The target is a DUF465 domain-containing protein from Microvirga.

Target sequence: MFKETQLHQEFSDLEQHMRLLDRRLSDALHRIRHGSSEDLVEKARQDERQLLTELDRLMTRMRAIEGQLLQIQKTATRH

Starting nanobody, numbered sequentially along the chain: EVQLVESGGGVVQPGGSLRLSCVASRITIEGLVMAWYRQTPGNQRDWLATILSTGLTFYADSVKGRFTVSRDNAKNTVYLQMNSLRPEDTALYYCRDLYNNYWGQGTLVTVSS

Computed backbone of the complex, before any changes:
Amino acid sequence: MFKETQLHQEFSDLEQHMRLLDRRLSDALHRIRHGSSEDLVEKARQDERQLLTELDRLMTRMRAIEGQLLQIQKTATRH
Amino acid sequence: EVQLVESGGGVVQPGGSLRLSCVASRITIEGLVMAWYRQTPGNQRDWLATILSTGLTFYADSVKGRFTVSRDNAKNTVYLQMNSLRPEDTALYYCRDLYNNYWGQGTLVTVSS
């Protein structure tokens, strides 16, 4: 069905986005640990906070999609 | 060739616990995002849990509070601790490397009285 296919595609796109956010978060944590000045470390902490907020939004949408997909599967199985 | 090998599946009664392992070879999991899925006959794989390279974890609502994903980079292994198992948890369980899109062959979990 169009809806189920769109949900699977969106979930896959979110998984790819999560890989990119993971890389950026790892880079920010590295700069926090190894930063040469307080200014650089503070900028990296700001980046970390923004990335964690983006991850939370992404994961919230992934959970919603998983719930919708499970509901579709239960309805189809009843037939 | 890269391999992800799940193990630890078996038969358990409702309310029981199992710990699954996913051992990687010819790829280092440190720095990767790893995830667990499960599949029942006639359905696509359902996402369960994700663990980031940093150790942050995320769970599907259906398993949150019952399942715990963890990693041991020194052993090149990801774990799924499953508690308070229910009959609807009966499935083939897979681990996956989200960076390179490798899948294991799965380990079967059966929850029945």
């Amino acid at each position: 069905m169009f809806k189920e296919t769109q949900l699977h595609q969106e979930f896959s796109d979110l998984e790819q986005h999560m890989r990119l956010l993971d890389r950026r978060l790892s880079d920010a944590l590295h700069r926090i640990r190894h930063g040469s000045s307080e200014d650089l470390v503070e900028k990296a902490r700001q980046d970390e906070r923004q990335l964690l907020t983006e991850l939370d939004r992404l994961m919230t949408r992934m959970r919603a999609i998983e719930g919708q997909l499970l509901q579709i599967q239960k309805t189809a199985t009843r037939h | 060739e890269v391999q992800l090998v799940e193990s630890g599946g078996g038969v358990v009664q409702p309310g029981g616990s199992l710990r699954l392992s996913c051992v990687a070879s010819r790829i280092t999991i440190e720095g990767l995002v790893m995830a667990w899925y499960r599949q029942t006959p006639g359905n696509q794989r359902d996402w369960l849990a994700t663990i980031l390279s940093t150790g942050l974890t995320f769970y599907a609502d259906s398993v949150k509070g019952r399942f715990t994903v963890s990693r041991d980079n020194a052993k090149n292994t990801v774990y799924l601790q499953m508690n308070s198992l229910r009959p609807e948890d009966t499935a083939l369980y897979y681990c996956r490397d989200l960076y390179n899109n490798y899948w294991g062959q799965g380990t079967l979990v059966t929850v029945s009285s």

All structures and changes in binding described here are computed predictions, not experimental observations.

## Step 1: F58G

F58, in the binder's CDR2, rests against the target's M59. With F58G, predicted affinity is essentially unaltered, and the starting design stays. Glycine only grazes M59, and the binder's W47 loses touch with that methionine too. This hydrophobic contact seems to contribute little in the starting design.

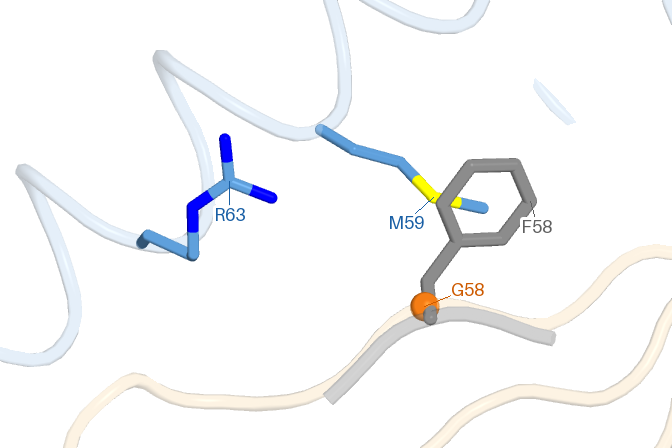
F58G beside target M59 and R63, with the old side chain gray, the new one orange and target residues blue. These views use one predicted model apiece and draw its polar contacts as dashes; the description keeps to bonds found in a majority of the models.

## Step 2: S53T

S53, also in CDR2, hydrogen-bonds to target D22 through both backbone and side chain, and to target S26. Carrying S53T, the nanobody is predicted to bind about as well as before, and the mutation is not kept. Threonine preserves these bonds and leans against D22, while the binder's Y99 loses a backbone hydrogen bond to target R19. Retaining the hydroxyl probably explains the tolerance.

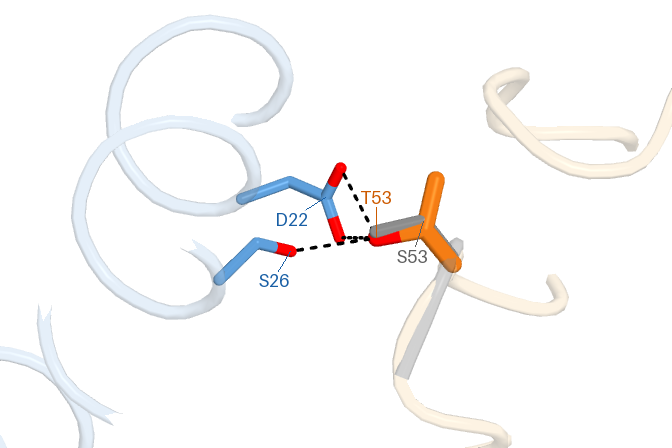
S53T with target D22 and S26.

## Step 3: Y99F

Y99, in CDR3, forms hydrogen bonds with target R19 and D22. Versus the best design so far, Y99F is predicted to bind worse and is dropped. Phenylalanine lies against R19 but makes none of those bonds. An aromatic ring in this polar spot seems to need its hydroxyl to be useful.

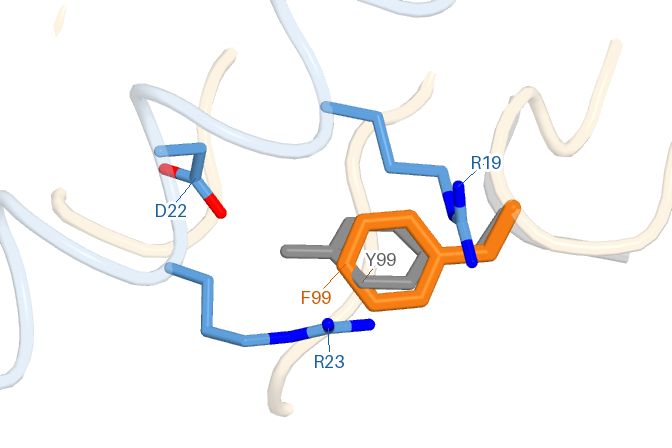
Y99F with target R19, D22 and R23.

## Step 4: V33Q/T54R/Y59V

In CDR1, V33 touches target D22. In CDR2, T54 sits against target L25 and L29, and the backbone of Y59 hydrogen-bonds to target R63. When V33Q/T54R/Y59V is introduced, predicted binding is greatly weakened, and the set is discarded. The variant cannot be placed reliably on the target. A charged arginine may suit the leucine patch poorly, but the mutations cannot be judged separately here.

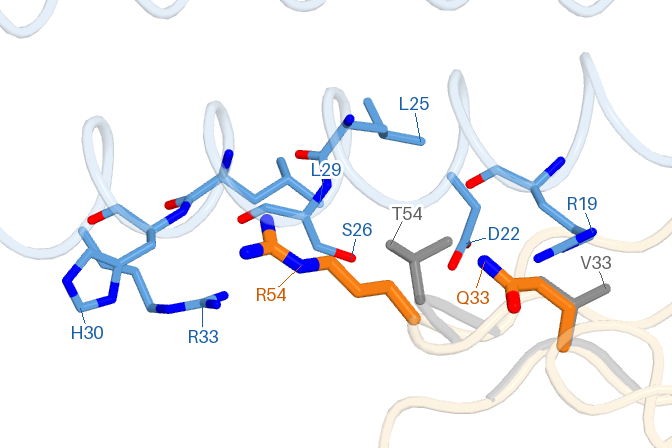
T54R and V33Q laid onto the earlier design's pose, near target R19, D22, L25, S26 and L29.

## Step 5: V33Q

The valine beside target D22 now changes alone. Against the target, V33Q makes for a much worse predicted binder, so valine stays. Glutamine still touches D22, but the binder loses the S53 hydrogen bond to target S26, the L98 contact with target E15 and the Y99 backbone bond to target R19. The longer side chain probably nudges its neighbors out of place. This mutation could account for the loss in step 4, though it does not clear the other two.

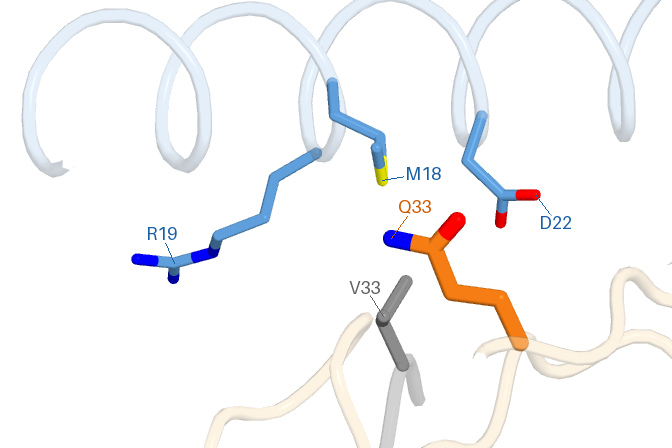
V33Q with target M18, R19 and D22.

## Step 6: S53P

The binder's S53 offers target D22 both a backbone and a side-chain hydrogen bond, and also reaches target S26. For S53P, the computed verdict on binding is strongly unfavorable, and serine is retained. No dependable arrangement of the complex emerges. Proline has neither a hydroxyl nor a backbone NH, so it presumably cannot engage the aspartate, and it may also distort the loop.

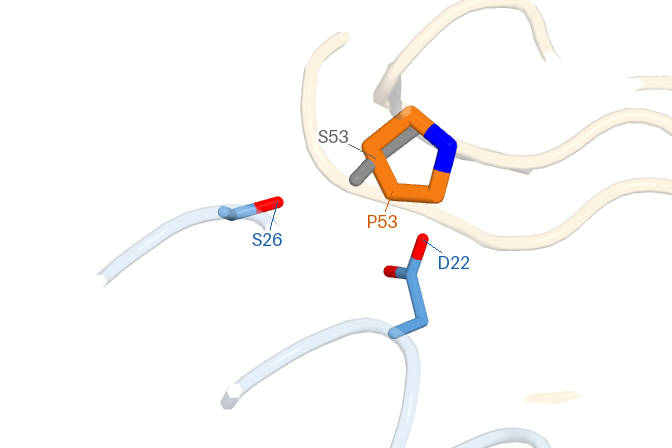
S53P laid onto the earlier design's pose, with target D22 and S26.

## Step 7: T50A/L52Y/Y59E

In CDR2, T50 touches target M18, L52 nestles among target M18, D22 and L55, and Y59 makes its backbone bond to target R63. With T50A/L52Y/Y59E, predicted affinity is severely compromised, and none of the three is kept. The variant's position on the target is uncertain. Tyrosine may be too bulky for the leucine's niche, but the shortened residue 50 or the new charge at 59 could equally be responsible.

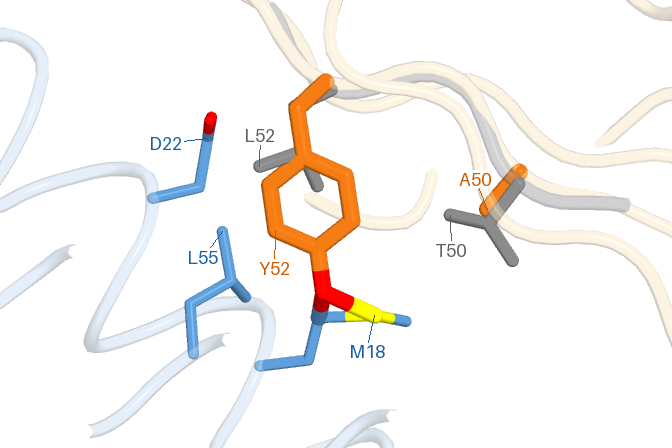
L52Y and T50A with target M18, D22 and L55.

## Step 8: Y59F

The binder's Y59 meets the target only through its backbone hydrogen bond to R63. Carrying Y59F, the nanobody is predicted to be a stronger binder, and it becomes the best design so far. Phenylalanine keeps the same bond and adds no contact, so the interface does not explain the gain. Any effect of removing the hydroxyl is probably indirect.

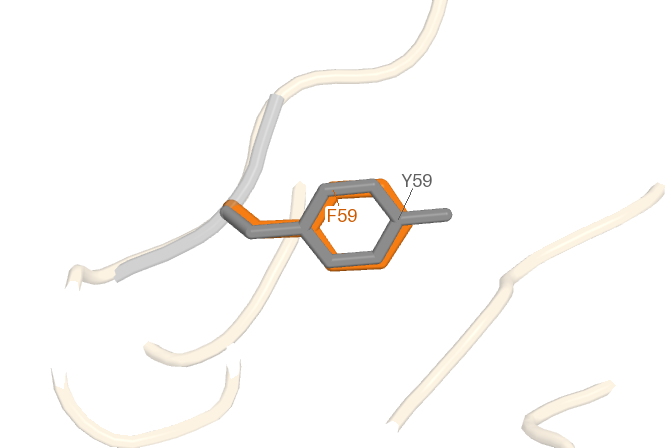
Y59F, with no target residue close enough to be drawn.

## Step 9: L56V

L56, in CDR2, only brushes the target's L25 and L52. Versus the best design so far, which now carries F59, L56V is predicted to bind far worse and is set aside. Valine still skims L25 but no longer reaches the target's L52. So faint a contact does not explain so large a drop.

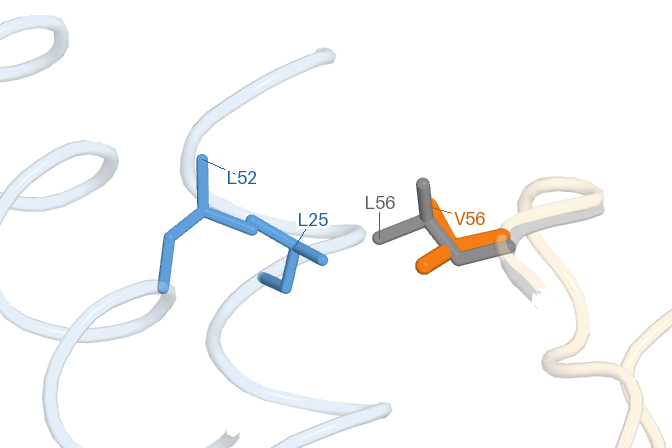
L56V with the target's L25 and L52.

## Step 10: G31E/S53R/L56R

G31, in CDR1, lies just within reach of target D22. The binder's S53 hydrogen-bonds to that aspartate, and its L56 borders the target's leucines. When G31E/S53R/L56R is introduced, modelled binding is sharply weakened, and the F59 design stands. No trustworthy pose is found. Glutamate could repel D22, and arginine may be too long to replace the serine, though neither effect is isolated.

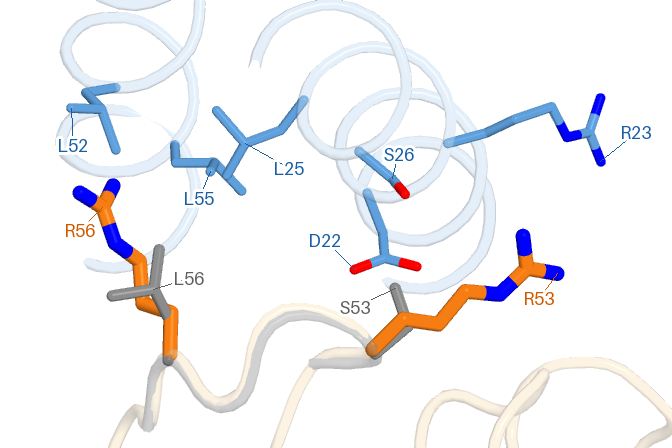
S53R and L56R laid onto the earlier design's pose, near target D22, L25, S26, L52 and L55.

## Step 11: S53Y/L56E/Y99R

The binder's S53 and L56 change again, together with Y99, which lies along target R19 and hydrogen-bonds to its backbone and to target D22. Against the target, S53Y/L56E/Y99R makes for a far poorer predicted binder and is rejected. The complex is too uncertain for contacts to be read. Plausible causes include bulk at 53, a charge beside leucines at 56, and repulsion between the new arginine and target R19.

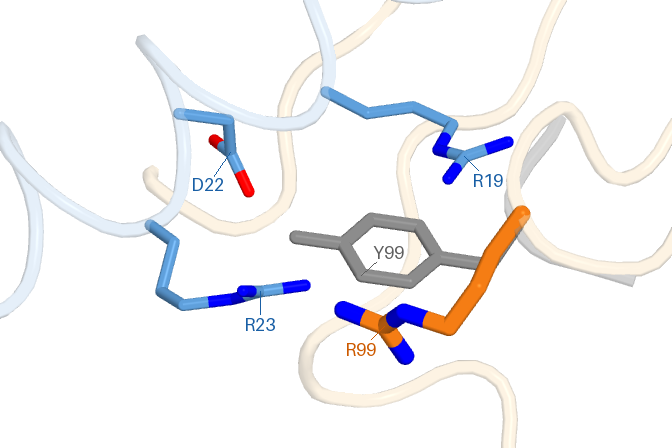
Y99R laid onto the earlier design's pose, with target R19, D22 and R23.

## Step 12: G31F/L56Q/L98H

The binder's G31 and L56 sit at the fringe of the interface, while L98, in CDR3, presses against target E15 and R19. For G31F/L56Q/L98H, the predicted verdict is heavily unfavorable, and the design is left as it was. The variant settles into no convincing pose. A ring in place of glycine could crowd CDR1, and the other two mutations trade leucines for polar groups, but their shares of the loss are unknown.

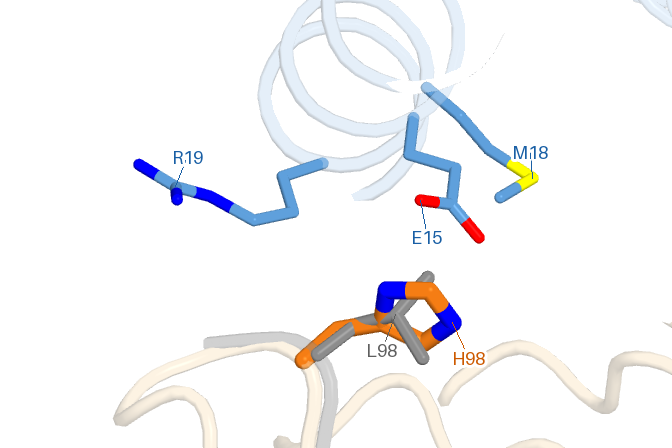
L98H laid onto the earlier design's pose, with target E15, M18 and R19.

## Step 13: L98K

The binder's L98 lies between oppositely charged target residues, E15 and R19. With L98K, predicted affinity is badly compromised, so leucine stays. Lysine touches E15 and forms a salt bridge with it, but gives up the contact with R19, which the binder's V33 now touches. The binder's R96 already pairs with E15 in the starting design, so another positive charge near both arginines may cost more than the new bridge returns.

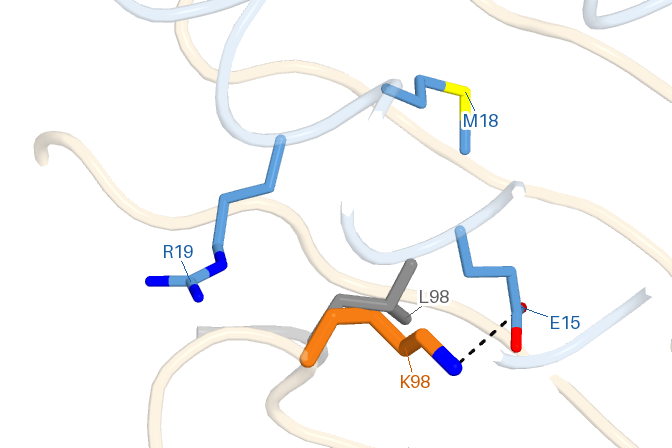
L98K with target E15, M18 and R19.

## Step 14: S53G

In the best design so far, S53 holds target D22 by backbone and side-chain hydrogen bonds. Carrying S53G, the nanobody is expected to be a much weaker binder, and the mutation is dropped. The backbone bond survives, but the side-chain bond is gone. Together with the tolerated threonine and the unfavorable proline, this points to the hydroxyl as the important feature, although glycine may also loosen the loop.

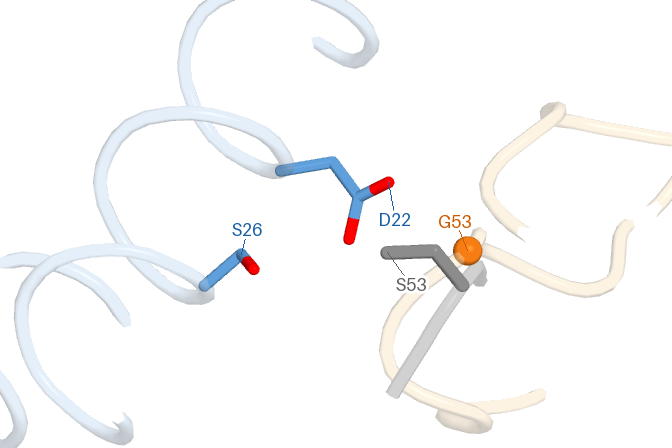
S53G with target D22 and S26.

## Step 15: V33K

The binder's V33 makes a simple nonpolar contact with target D22. Versus the best design so far, V33K is predicted to bind far worse and is not adopted. Lysine might in principle pair with the aspartate, yet no credible complex results. As with glutamine, a long polar side chain seems not to fit where the compact valine does.

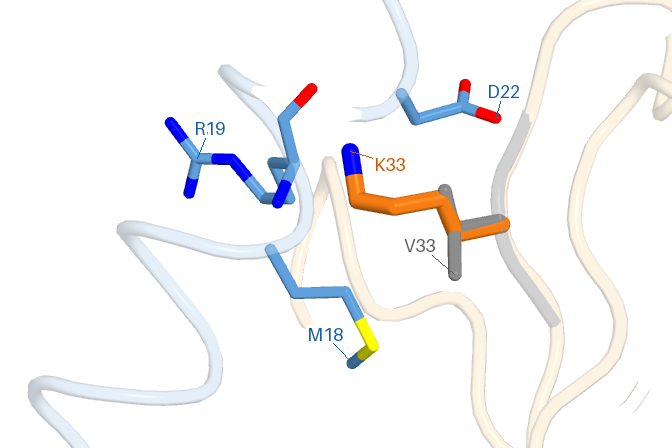
V33K laid onto the earlier design's pose, with target M18, R19 and D22.

## Step 16: F58L/L98V/Y99F

The binder's F58 touches target M59, L98 spans target E15 and R19, and Y99 hydrogen-bonds to target R19 and D22. When F58L/L98V/Y99F is introduced, computed binding is greatly weakened, and the F59 design remains. The variant cannot be positioned with confidence. Y99F was unfavorable alone in step 3 and may contribute again, perhaps compounded by the smaller side chains at 58 and 98.

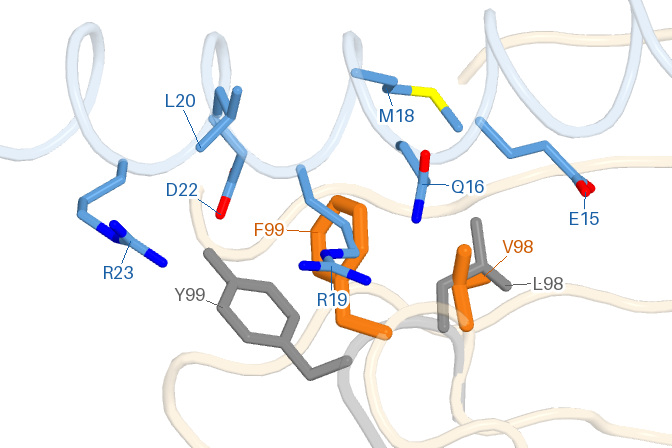
Y99F and L98V laid onto the earlier design's pose, near target E15, M18, R19 and D22.

## Step 17: L56V/F59Y/Y99N

The binder's L56 brushes the target's L25 and L52, F59 makes the backbone bond to target R63, and Y99 engages target R19 and D22. Against the target, L56V/F59Y/Y99N makes for a better predicted binder, and all three mutations are kept.

V56 now grazes target M59, the restored Y59 only skims R63, and N99 rests against R19 without the tyrosine's hydrogen bonds. Elsewhere, the binder's F58 gains contacts with target M18 and M62, while T50 leaves M18 and L98 leaves R19. Closer seating of F58 among the methionines may underlie the gain, but no single mutation can be credited. L56V was strongly unfavorable alone, and F59Y undoes an earlier improvement, so these effects evidently depend on context.

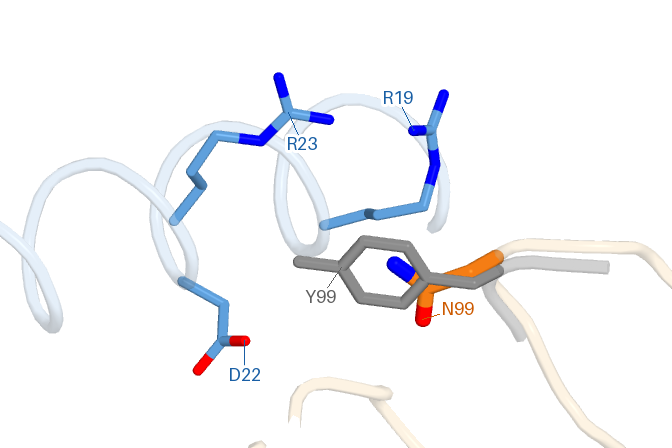
Y99N with target R19, D22 and R23.

## The resulting design

The best design overall comes from step 17. It differs from the start by L56V/Y99N, is predicted to bind better, and has a confidently modelled interface.

Final sequence: EVQLVESGGGVVQPGGSLRLSCVASRITIEGLVMAWYRQTPGNQRDWLATILSTGVTFYADSVKGRFTVSRDNAKNTVYLQMNSLRPEDTALYYCRDLNNNYWGQGTLVTVSS

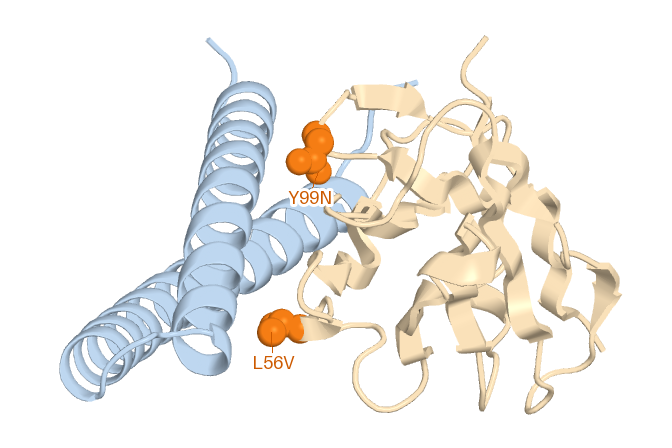
The whole final complex, with the target pale blue, the binder pale orange and side chains that differ from the start as orange spheres.

## What this target wants

The predictions favor small, closely fitting side chains around D22 on the target's helical surface. Binder position 53 needs a short residue with a hydroxyl, serine or threonine, rather than glycine or proline. Position 33 favors compact valine over glutamine or lysine. At 98, leucine is preferred to lysine, even though lysine forms a salt bridge with target E15.

In the final model, the binder's W47, L52, T54 and F58 cover a largely hydrophobic stretch that includes target F11, M18, L25, L29, L55, M59 and M62. Polar contacts flank it: binder Y37 and R96 with target E15, binder Q44 with target H8, and binder D61 and S62 with target R63 and E66. Most of these positions were never varied alone, so their importance is inferred from the structure, and F58 was dispensable in the starting design.

Positions 56, 59 and 99 are best judged together. The predictions favor valine, tyrosine and asparagine there as a set, and disfavor phenylalanine at 99. Above all, they argue against crowding long or charged side chains around target R19 and D22, even where a charge partner appears to be within reach.